# Mutating a nanobody against an archaeal Pcc1-like subunit

The target was the Pcc1-like subunit of the archaeal KEOPS complex. The site combined a β-strand with a neighbouring helical surface.

Target sequence: MAGALEANSTIELTFRNFETARIVHDSLKPEELLPKGTRVEVKINLRKNNLSLDINAKDTAALRATINSFLRWVAVARDMTKV

Starting nanobody: QVQLQESGGGLVQAGGSLRLSCAASGGTSSLNVMAWFRQAPGKAREFAAGILLASGDTDYEDSVKGRFTISRDNAKNTMYLQMNSLKPEDTAVYYCAASSVINVDTWGPPSDYAYWGKGTQVTVSS

Here is the predicted structure of the unmutated complex.
Amino acid sequence: MAGALEANSTIELTFRNFETARIVHDSLKPEELLPKGTRVEVKINLRKNNLSLDINAKDTAALRATINSFLRWVAVARDMTKV
Amino acid sequence: QVQLQESGGGLVQAGGSLRLSCAASGGTSSLNVMAWFRQAPGKAREFAAGILLASGDTDYEDSVKGRFTISRDNAKNTMYLQMNSLKPEDTAVYYCAASSVINVDTWGPPSDYAYWGKGTQVTVSS
Repeated sequence: MAGALEANSTIELTFRNFETARIVHDSLKPEELLPKGTRVEVKINLRKNNLSLDINAKDTAALRATINSFLRWVAVARDMTKV
Repeated sequence: QVQLQESGGGLVQAGGSLRLSCAASGGTSSLNVMAWFRQAPGKAREFAAGILLASGDTDYEDSVKGRFTISRDNAKNTMYLQMNSLKPEDTAVYYCAASSVINVDTWGPPSDYAYWGKGTQVTVSS
């Protein structure tokens, strides 16, 4: 494992089509602009049908909480495209 | 590499219960999704139950919903499948699967999962 006091993860999401991936990406992009230095850094990249989330957090608890929040947001944004 | 080891399969009478375990080892910190697939004789390997490791969200194939419960123990990197009210049609080899890539639209295609166990036989007699 990398660093006992720092935690990072890359989460790769794949979507059925580019349009859905782009809509979800655009919904999440403002969250990438959160202030640095005091809690969590998130980088969000779109490539074809895939969205990559690179998350750096102070510890594993903060990492898991951030992952949970983003996956929940992804689910909401995806579901809004199905109506 | 990530290694997955299933256990808990066996022979059980219809209406009975079994609990399957899948122990994950190796570079498991990159895993984001785990699932149980099953393959009945002469059939394709099919999704049975899945769990997103970060959120804990779960889902089930319709024929097992309400009877099977997927869970995990974070401390042990172990996923479980509690199978209740077993039926003869549940007879299959059950496989543990895992991946770092989450398909946000479906759980189903085996090709989405990078890592697989060797499988454990579940046989339900009438």

Numbering is sequential along each chain, without an antibody scheme. All structures were computer models, and every effect on binding was predicted from them rather than measured.

The nanobody's CDR3 lay along the strand, its Ile102 and Val104 pairing backbone to backbone with the target's Glu12–Thr14 stretch. CDR1 touched target Ile11, while CDR2 met target Ile67 and Asn68 on the helix.

## 1. A54T, S55G and V104E

Binder Ala54 and Ser55 made backbone hydrogen bonds to target Asn68, while Val104 nestled among target Leu13, Phe15, Val74 and Arg78. Together, these mutations would probably compromise binding. The mutant had no reliable pose. A carboxylate in Val104's largely greasy niche was a plausible cause, though it was not tested alone.

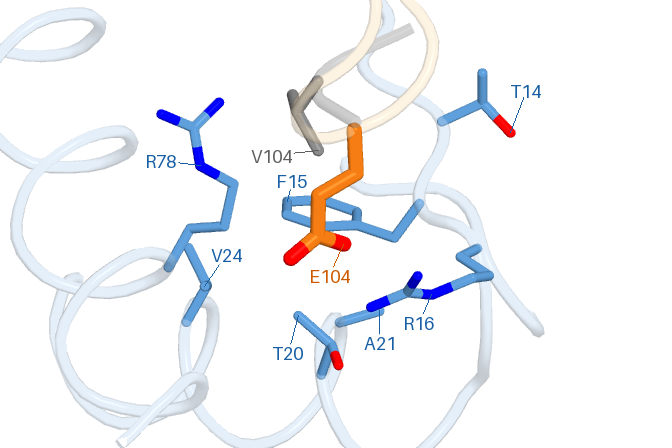
V104E, laid onto the earlier pose, with the old side chain gray, the new one orange and target residues including Phe15 and Arg78 blue. Only one of the repeated predictions is pictured each time, with dashes for its possible hydrogen bonds; a bond that most other predictions lack is treated as absent in the text.

## 2. N32Q

Asn32 in CDR1 rested against target Ile11. Lengthening it to glutamine had essentially no predicted effect on binding, and the starting design remained the running best. Gln32 touched the same residue, apparently gaining nothing from its extra reach.

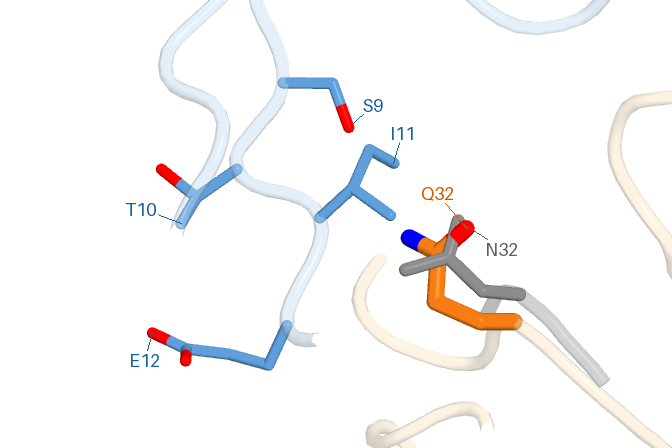
N32Q beside target Thr10, Ile11 and Glu12.

## 3. A54Q

Ala54 in CDR2 leaned on target Ile67, its backbone bonded to Asn68. The mutant was expected to bind about as well as the running best, and was not kept. Gln54 retained Ile67 but lost the hydrogen bond, and binder Val104 stopped packing against target Arg78. Position 54 seemed to have room to spare.

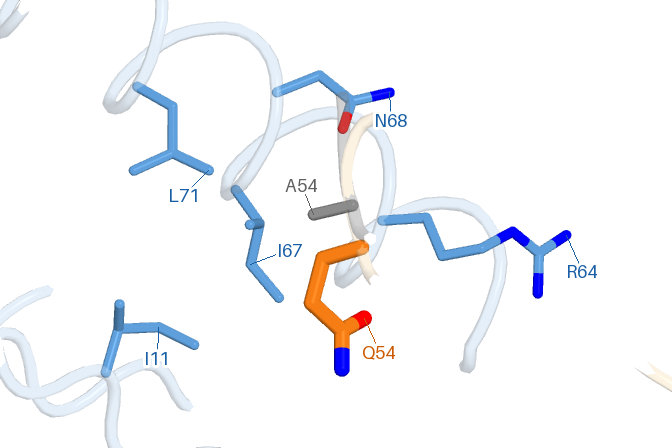
A54Q near target Arg64, Ile67 and Asn68.

## 4. V104L

Binder Val104 sat between the target's strand and helix, its backbone bonded to Thr14 and Arg78. Modelling suggested that leucine loosened binding. No dependable pose emerged. Since leucine is also hydrophobic, valine's compact, β-branched shape probably mattered.

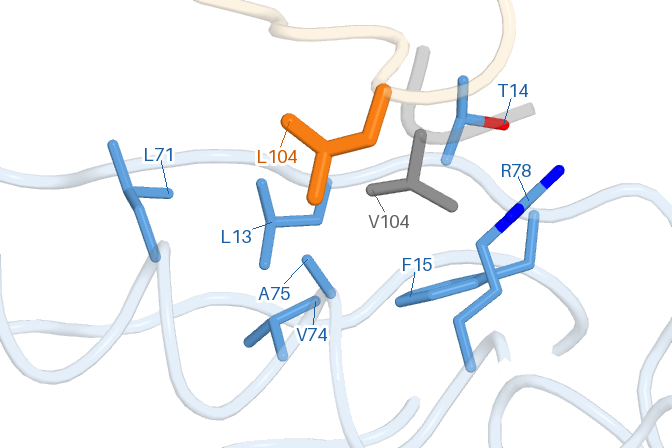
V104L among target Leu13, Phe15, Val74 and Arg78.

## 5. N32Q, V101T and G108R

Binder Asn32 touched target Ile11; in CDR3, Val101 lay on target Glu12 and Thr14, and Gly108 had no lasting partner. The prediction was greatly improved binding, and all three mutations entered the running best.

Gln32 now hydrogen-bonded to the backbone of target Thr10 and Glu12. Thr101 kept valine's packing and added bonds to the target's Glu12 backbone and to Thr14. Binder Val104 gained packing on target Thr14 as Asn103 lost it, and binder Asp105 lost its hold on target Arg16.

Threonine offers valine's shape with a hydroxyl, which should suit a polar strand surface. N32Q alone had been neutral, so the mutations may have cooperated, but their contributions could not be separated.

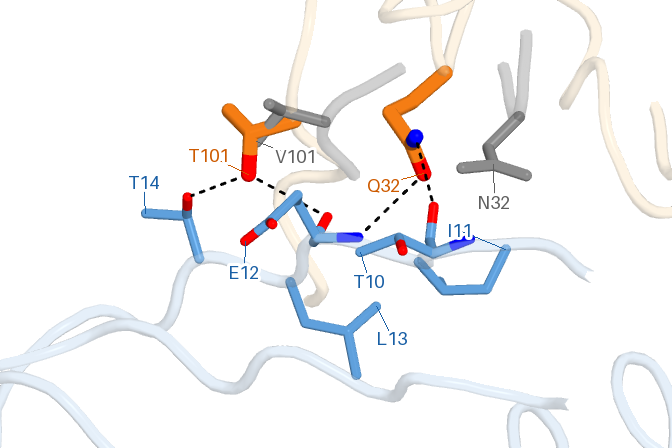
V101T and N32Q along target Thr10 to Thr14.

## 6. Q32I

Binder Gln32 bonded to the backbone of target Thr10 and Glu12. With isoleucine there, predicted binding weakened sharply. The nanobody shifted, placing Ile32 against target Ile11 and Leu71, and binder Thr101 lost its hydrogen bonds. New bonds from binder Ser30 and Ser100 to the strand apparently could not make up for these losses and the missing amide.

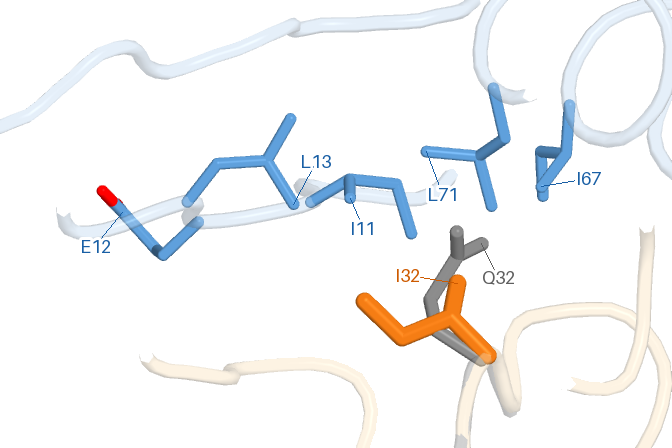
Q32I near target Ile11 and Leu71, with the old binder laid onto the new pose.

## 7. Q32T

Binder Gln32 reached across target Ile11 and Glu12 to the strand's backbone. Substituting threonine would probably compromise binding severely. The mutant could not be placed with confidence. Threonine can hydrogen-bond, but was probably too short to replace glutamine.

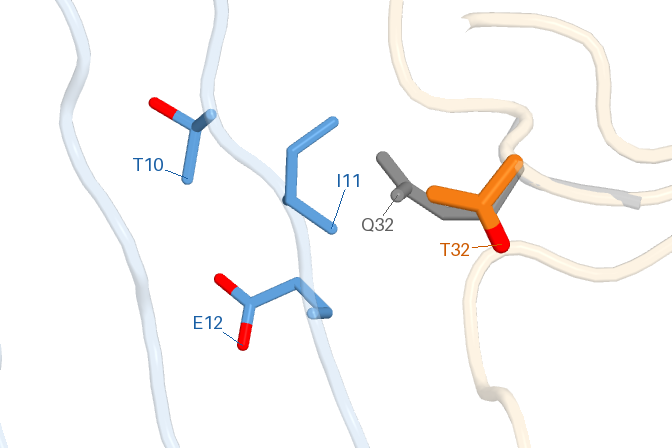
Q32T, laid onto the earlier pose, beside target Thr10 to Glu12.

## 8. S100R

Ser100 in CDR3 only grazed target Glu12. Arginine improved predicted binding and was carried forward. Arg100 was just as marginal a partner, so the contacts did not explain the gain; longer-range attraction to the glutamate was one possibility.

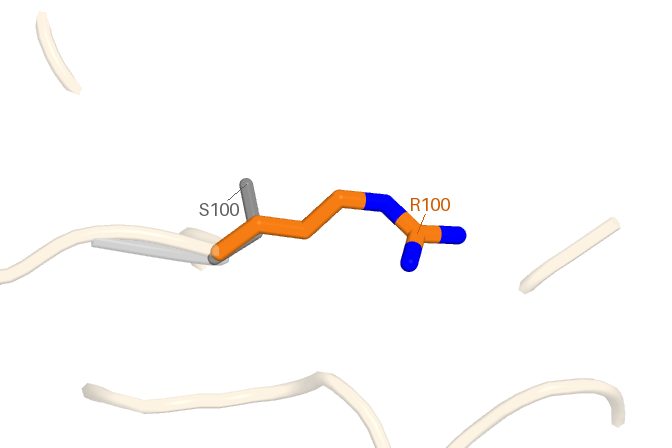
S100R, with no target residue close enough to be drawn.

## 9. Q32R, A54I and S55Y

Binder Gln32 held the strand's backbone, Ala54 touched target Ile67, and Ser55 skimmed target Ile67, Asn68 and Leu71. The mutant was expected to bind less tightly than the running best.

Arg32 bonded to target Ser9 and Thr10 but no longer Glu12, and binder Thr101 lost its hydrogen bonds. Ile54 stayed on target Ile67, while Tyr55 engaged target Asn68 and Leu71. Losses along the strand may have outweighed gains on the helix.

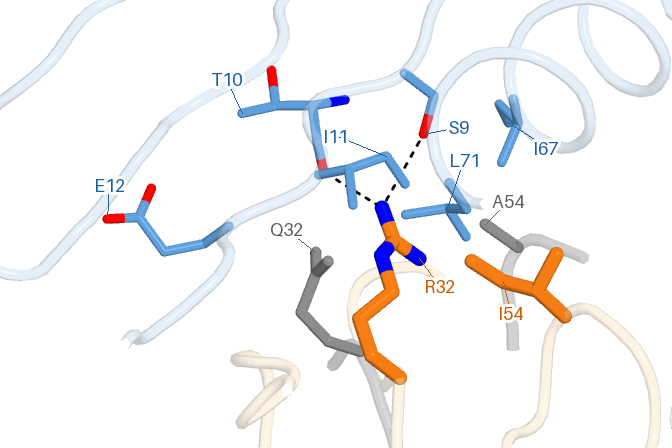
Q32R and A54I with target Ser9 to Glu12, Ile67 and Leu71.

## 10. S55N

Ser55 in CDR2 made only glancing contact with the target helix. The modelled complex suggested that asparagine tightened binding, and this mutant became the running best. Asn55 lay against target Ile67 and hydrogen-bonded to Asn68, its slightly longer polar side chain presumably closing the gap.

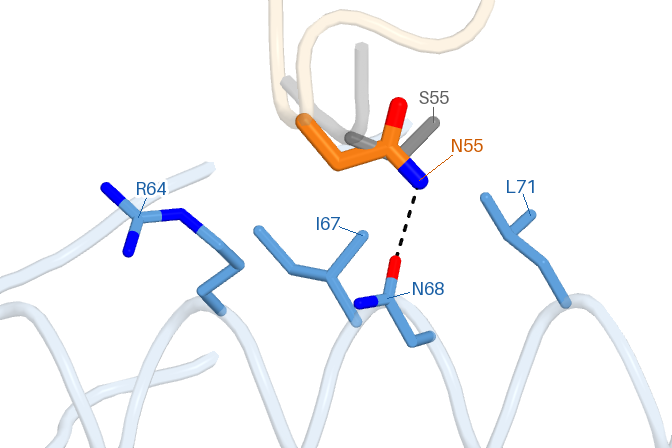
S55N beside target Ile67, Asn68 and Leu71.

## 11. Q32H, N103L and D105Y

Binder Gln32 bonded to the strand, Asn103 brushed target Thr14, and Asp105 lay loosely by target Arg16, Arg78 and Lys82. The calculation indicated badly impaired binding. No trustworthy pose remained. Losing either the glutamine amide or the aspartate charge could have contributed.

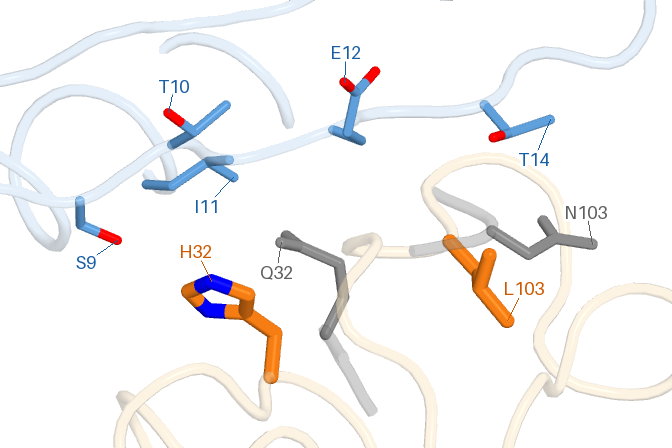
Q32H and N103L with target Ser9 to Glu12 and Thr14.

## 12. V104D

Binder Val104 fitted against target Leu13, Thr14, Phe15 and Arg78. With aspartate, computed binding fell steeply. The pose was uncertain, but burying a charge beside hydrophobic residues probably cost more than the nearby arginine could repay.

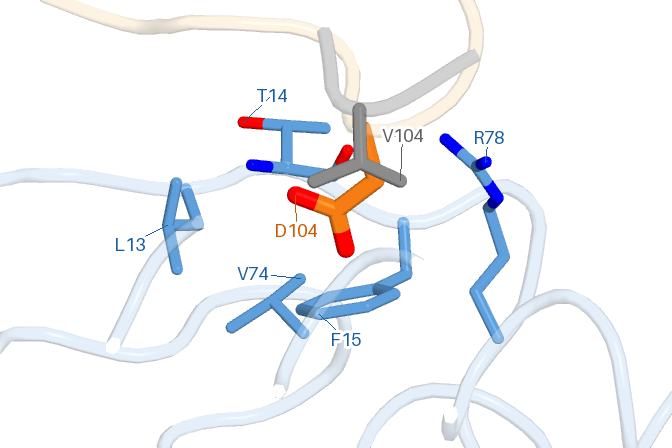
V104D, laid onto the earlier pose, among target Leu13, Phe15 and Arg78.

## 13. Q32F

Binder Gln32 offered its amide to the backbone of target Thr10 and Glu12. Phenylalanine here would probably do great harm to binding. Modelling found no convincing arrangement. The ring could not supply those hydrogen bonds, a likely reason for the loss.

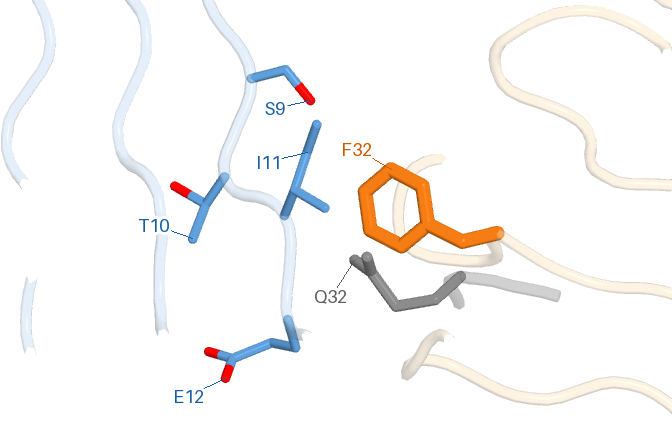
Q32F beside target Ser9 to Glu12.

## 14. A54S, R100Y and I102M

Binder Ala54 touched target Ile67, Arg100 grazed target Glu12, and Ile102 paired with the strand while resting on target Leu13. The combination greatly weakened predicted binding. The pose was unresolved. Flexible methionine may have supported strand pairing less well than isoleucine, though the other mutations could equally have been responsible.

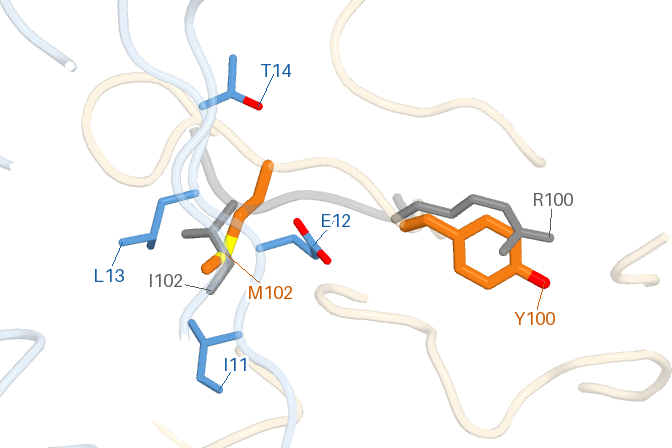
I102M and R100Y, laid onto the earlier pose, along target Ile11 to Thr14.

## 15. L52W, V104L and D105G

Leu52 in CDR2 brushed target Leu71, binder Val104 filled its niche, and Asp105 lay near the target's basic residues. This mutant was expected to bind far less tightly than the running best. It had no credible pose. V104L had already been unfavourable alone, and tryptophan's bulk or glycine's flexibility may have added to the damage.

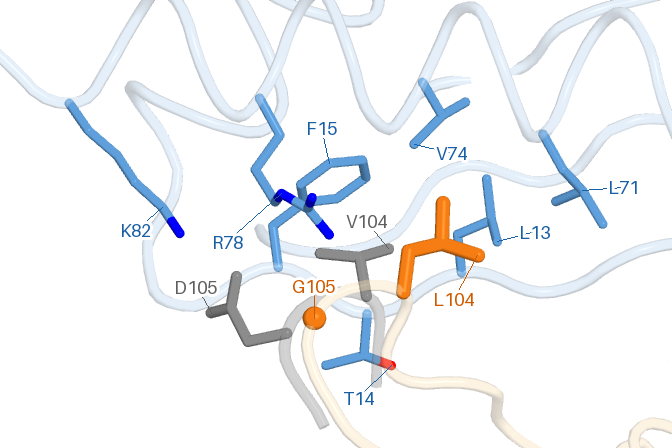
V104L and D105G, laid onto the earlier pose, near target Phe15, Arg78 and Lys82.

## 16. D105A

Binder Asp105 made only faint contact with target Arg16, Arg78 and Lys82. The model suggested that alanine loosened binding greatly. Ala105 grazed only Arg78, and binder Val104 lost its packing on target Thr14. The carboxylate had probably complemented this positive patch, since charges attract without close contact.

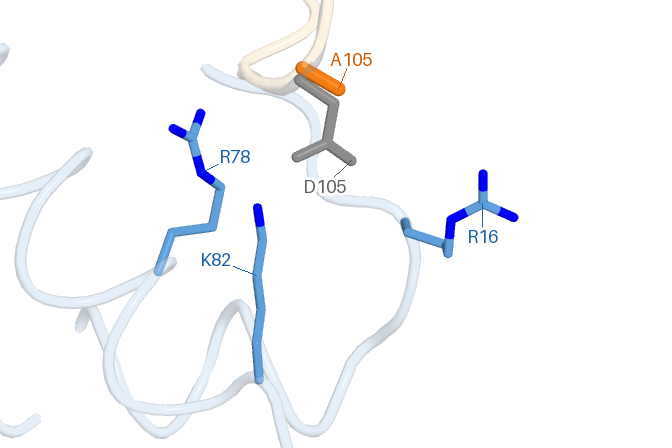
D105A with target Arg16, Arg78 and Lys82.

## 17. Q32F, N103T and D105Y

Binder Gln32 bonded to the strand, Asn103 skimmed target Thr14, and Asp105 bordered the positive patch. The predicted result was much poorer binding. No pose was reliable. Q32F alone had been very damaging, so little could be inferred about the other mutations.

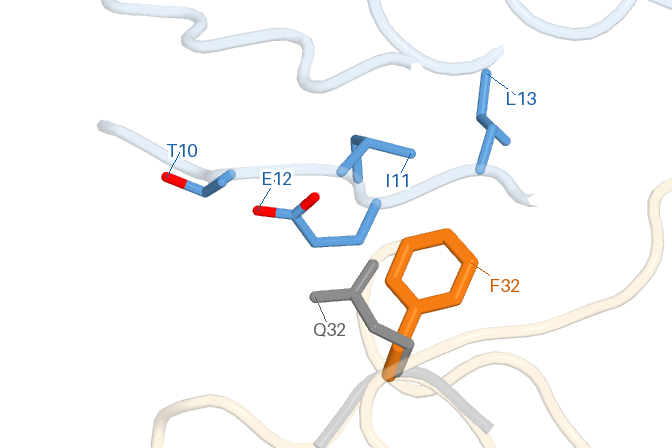
Q32F, laid onto the earlier pose, beside target Thr10 to Leu13.

## What the target wants from a binder

The best design was mutant 10, carrying N32Q, S55N, S100R, V101T and G108R. It had a confidently modelled interface and was predicted to bind far better than the start.

Final sequence: QVQLQESGGGLVQAGGSLRLSCAASGGTSSLQVMAWFRQAPGKAREFAAGILLANGDTDYEDSVKGRFTISRDNAKNTMYLQMNSLKPEDTAVYYCAASRTINVDTWRPPSDYAYWGKGTQVTVSS

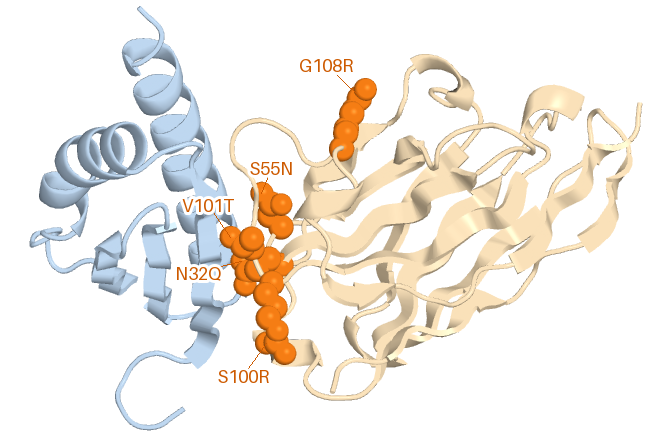
The final complex, target pale blue and binder pale orange, with side chains that differ from the start as orange spheres.

The predictions favoured a binder that satisfied the target strand's hydrogen-bonding groups. Binder Ile102 and Val104 supplied backbone pairing and hydrophobic packing, with compact valine preferred at 104. Gln32 and Thr101 added polar side chains of suitable reach. Against the helix, position 54 tolerated alanine or glutamine, while 55 benefited from asparagine beside target Asn68.

Peripheral charge also seemed to count: the models preferred binder Asp105 near the basic patch and Arg100 near target Glu12, despite scant contact. Arg108 was carried along with no demonstrated role. The predictions argued against hydrophobic residues or threonine in place of Gln32, a larger or acidic residue at 104, and removing the carboxylate at 105.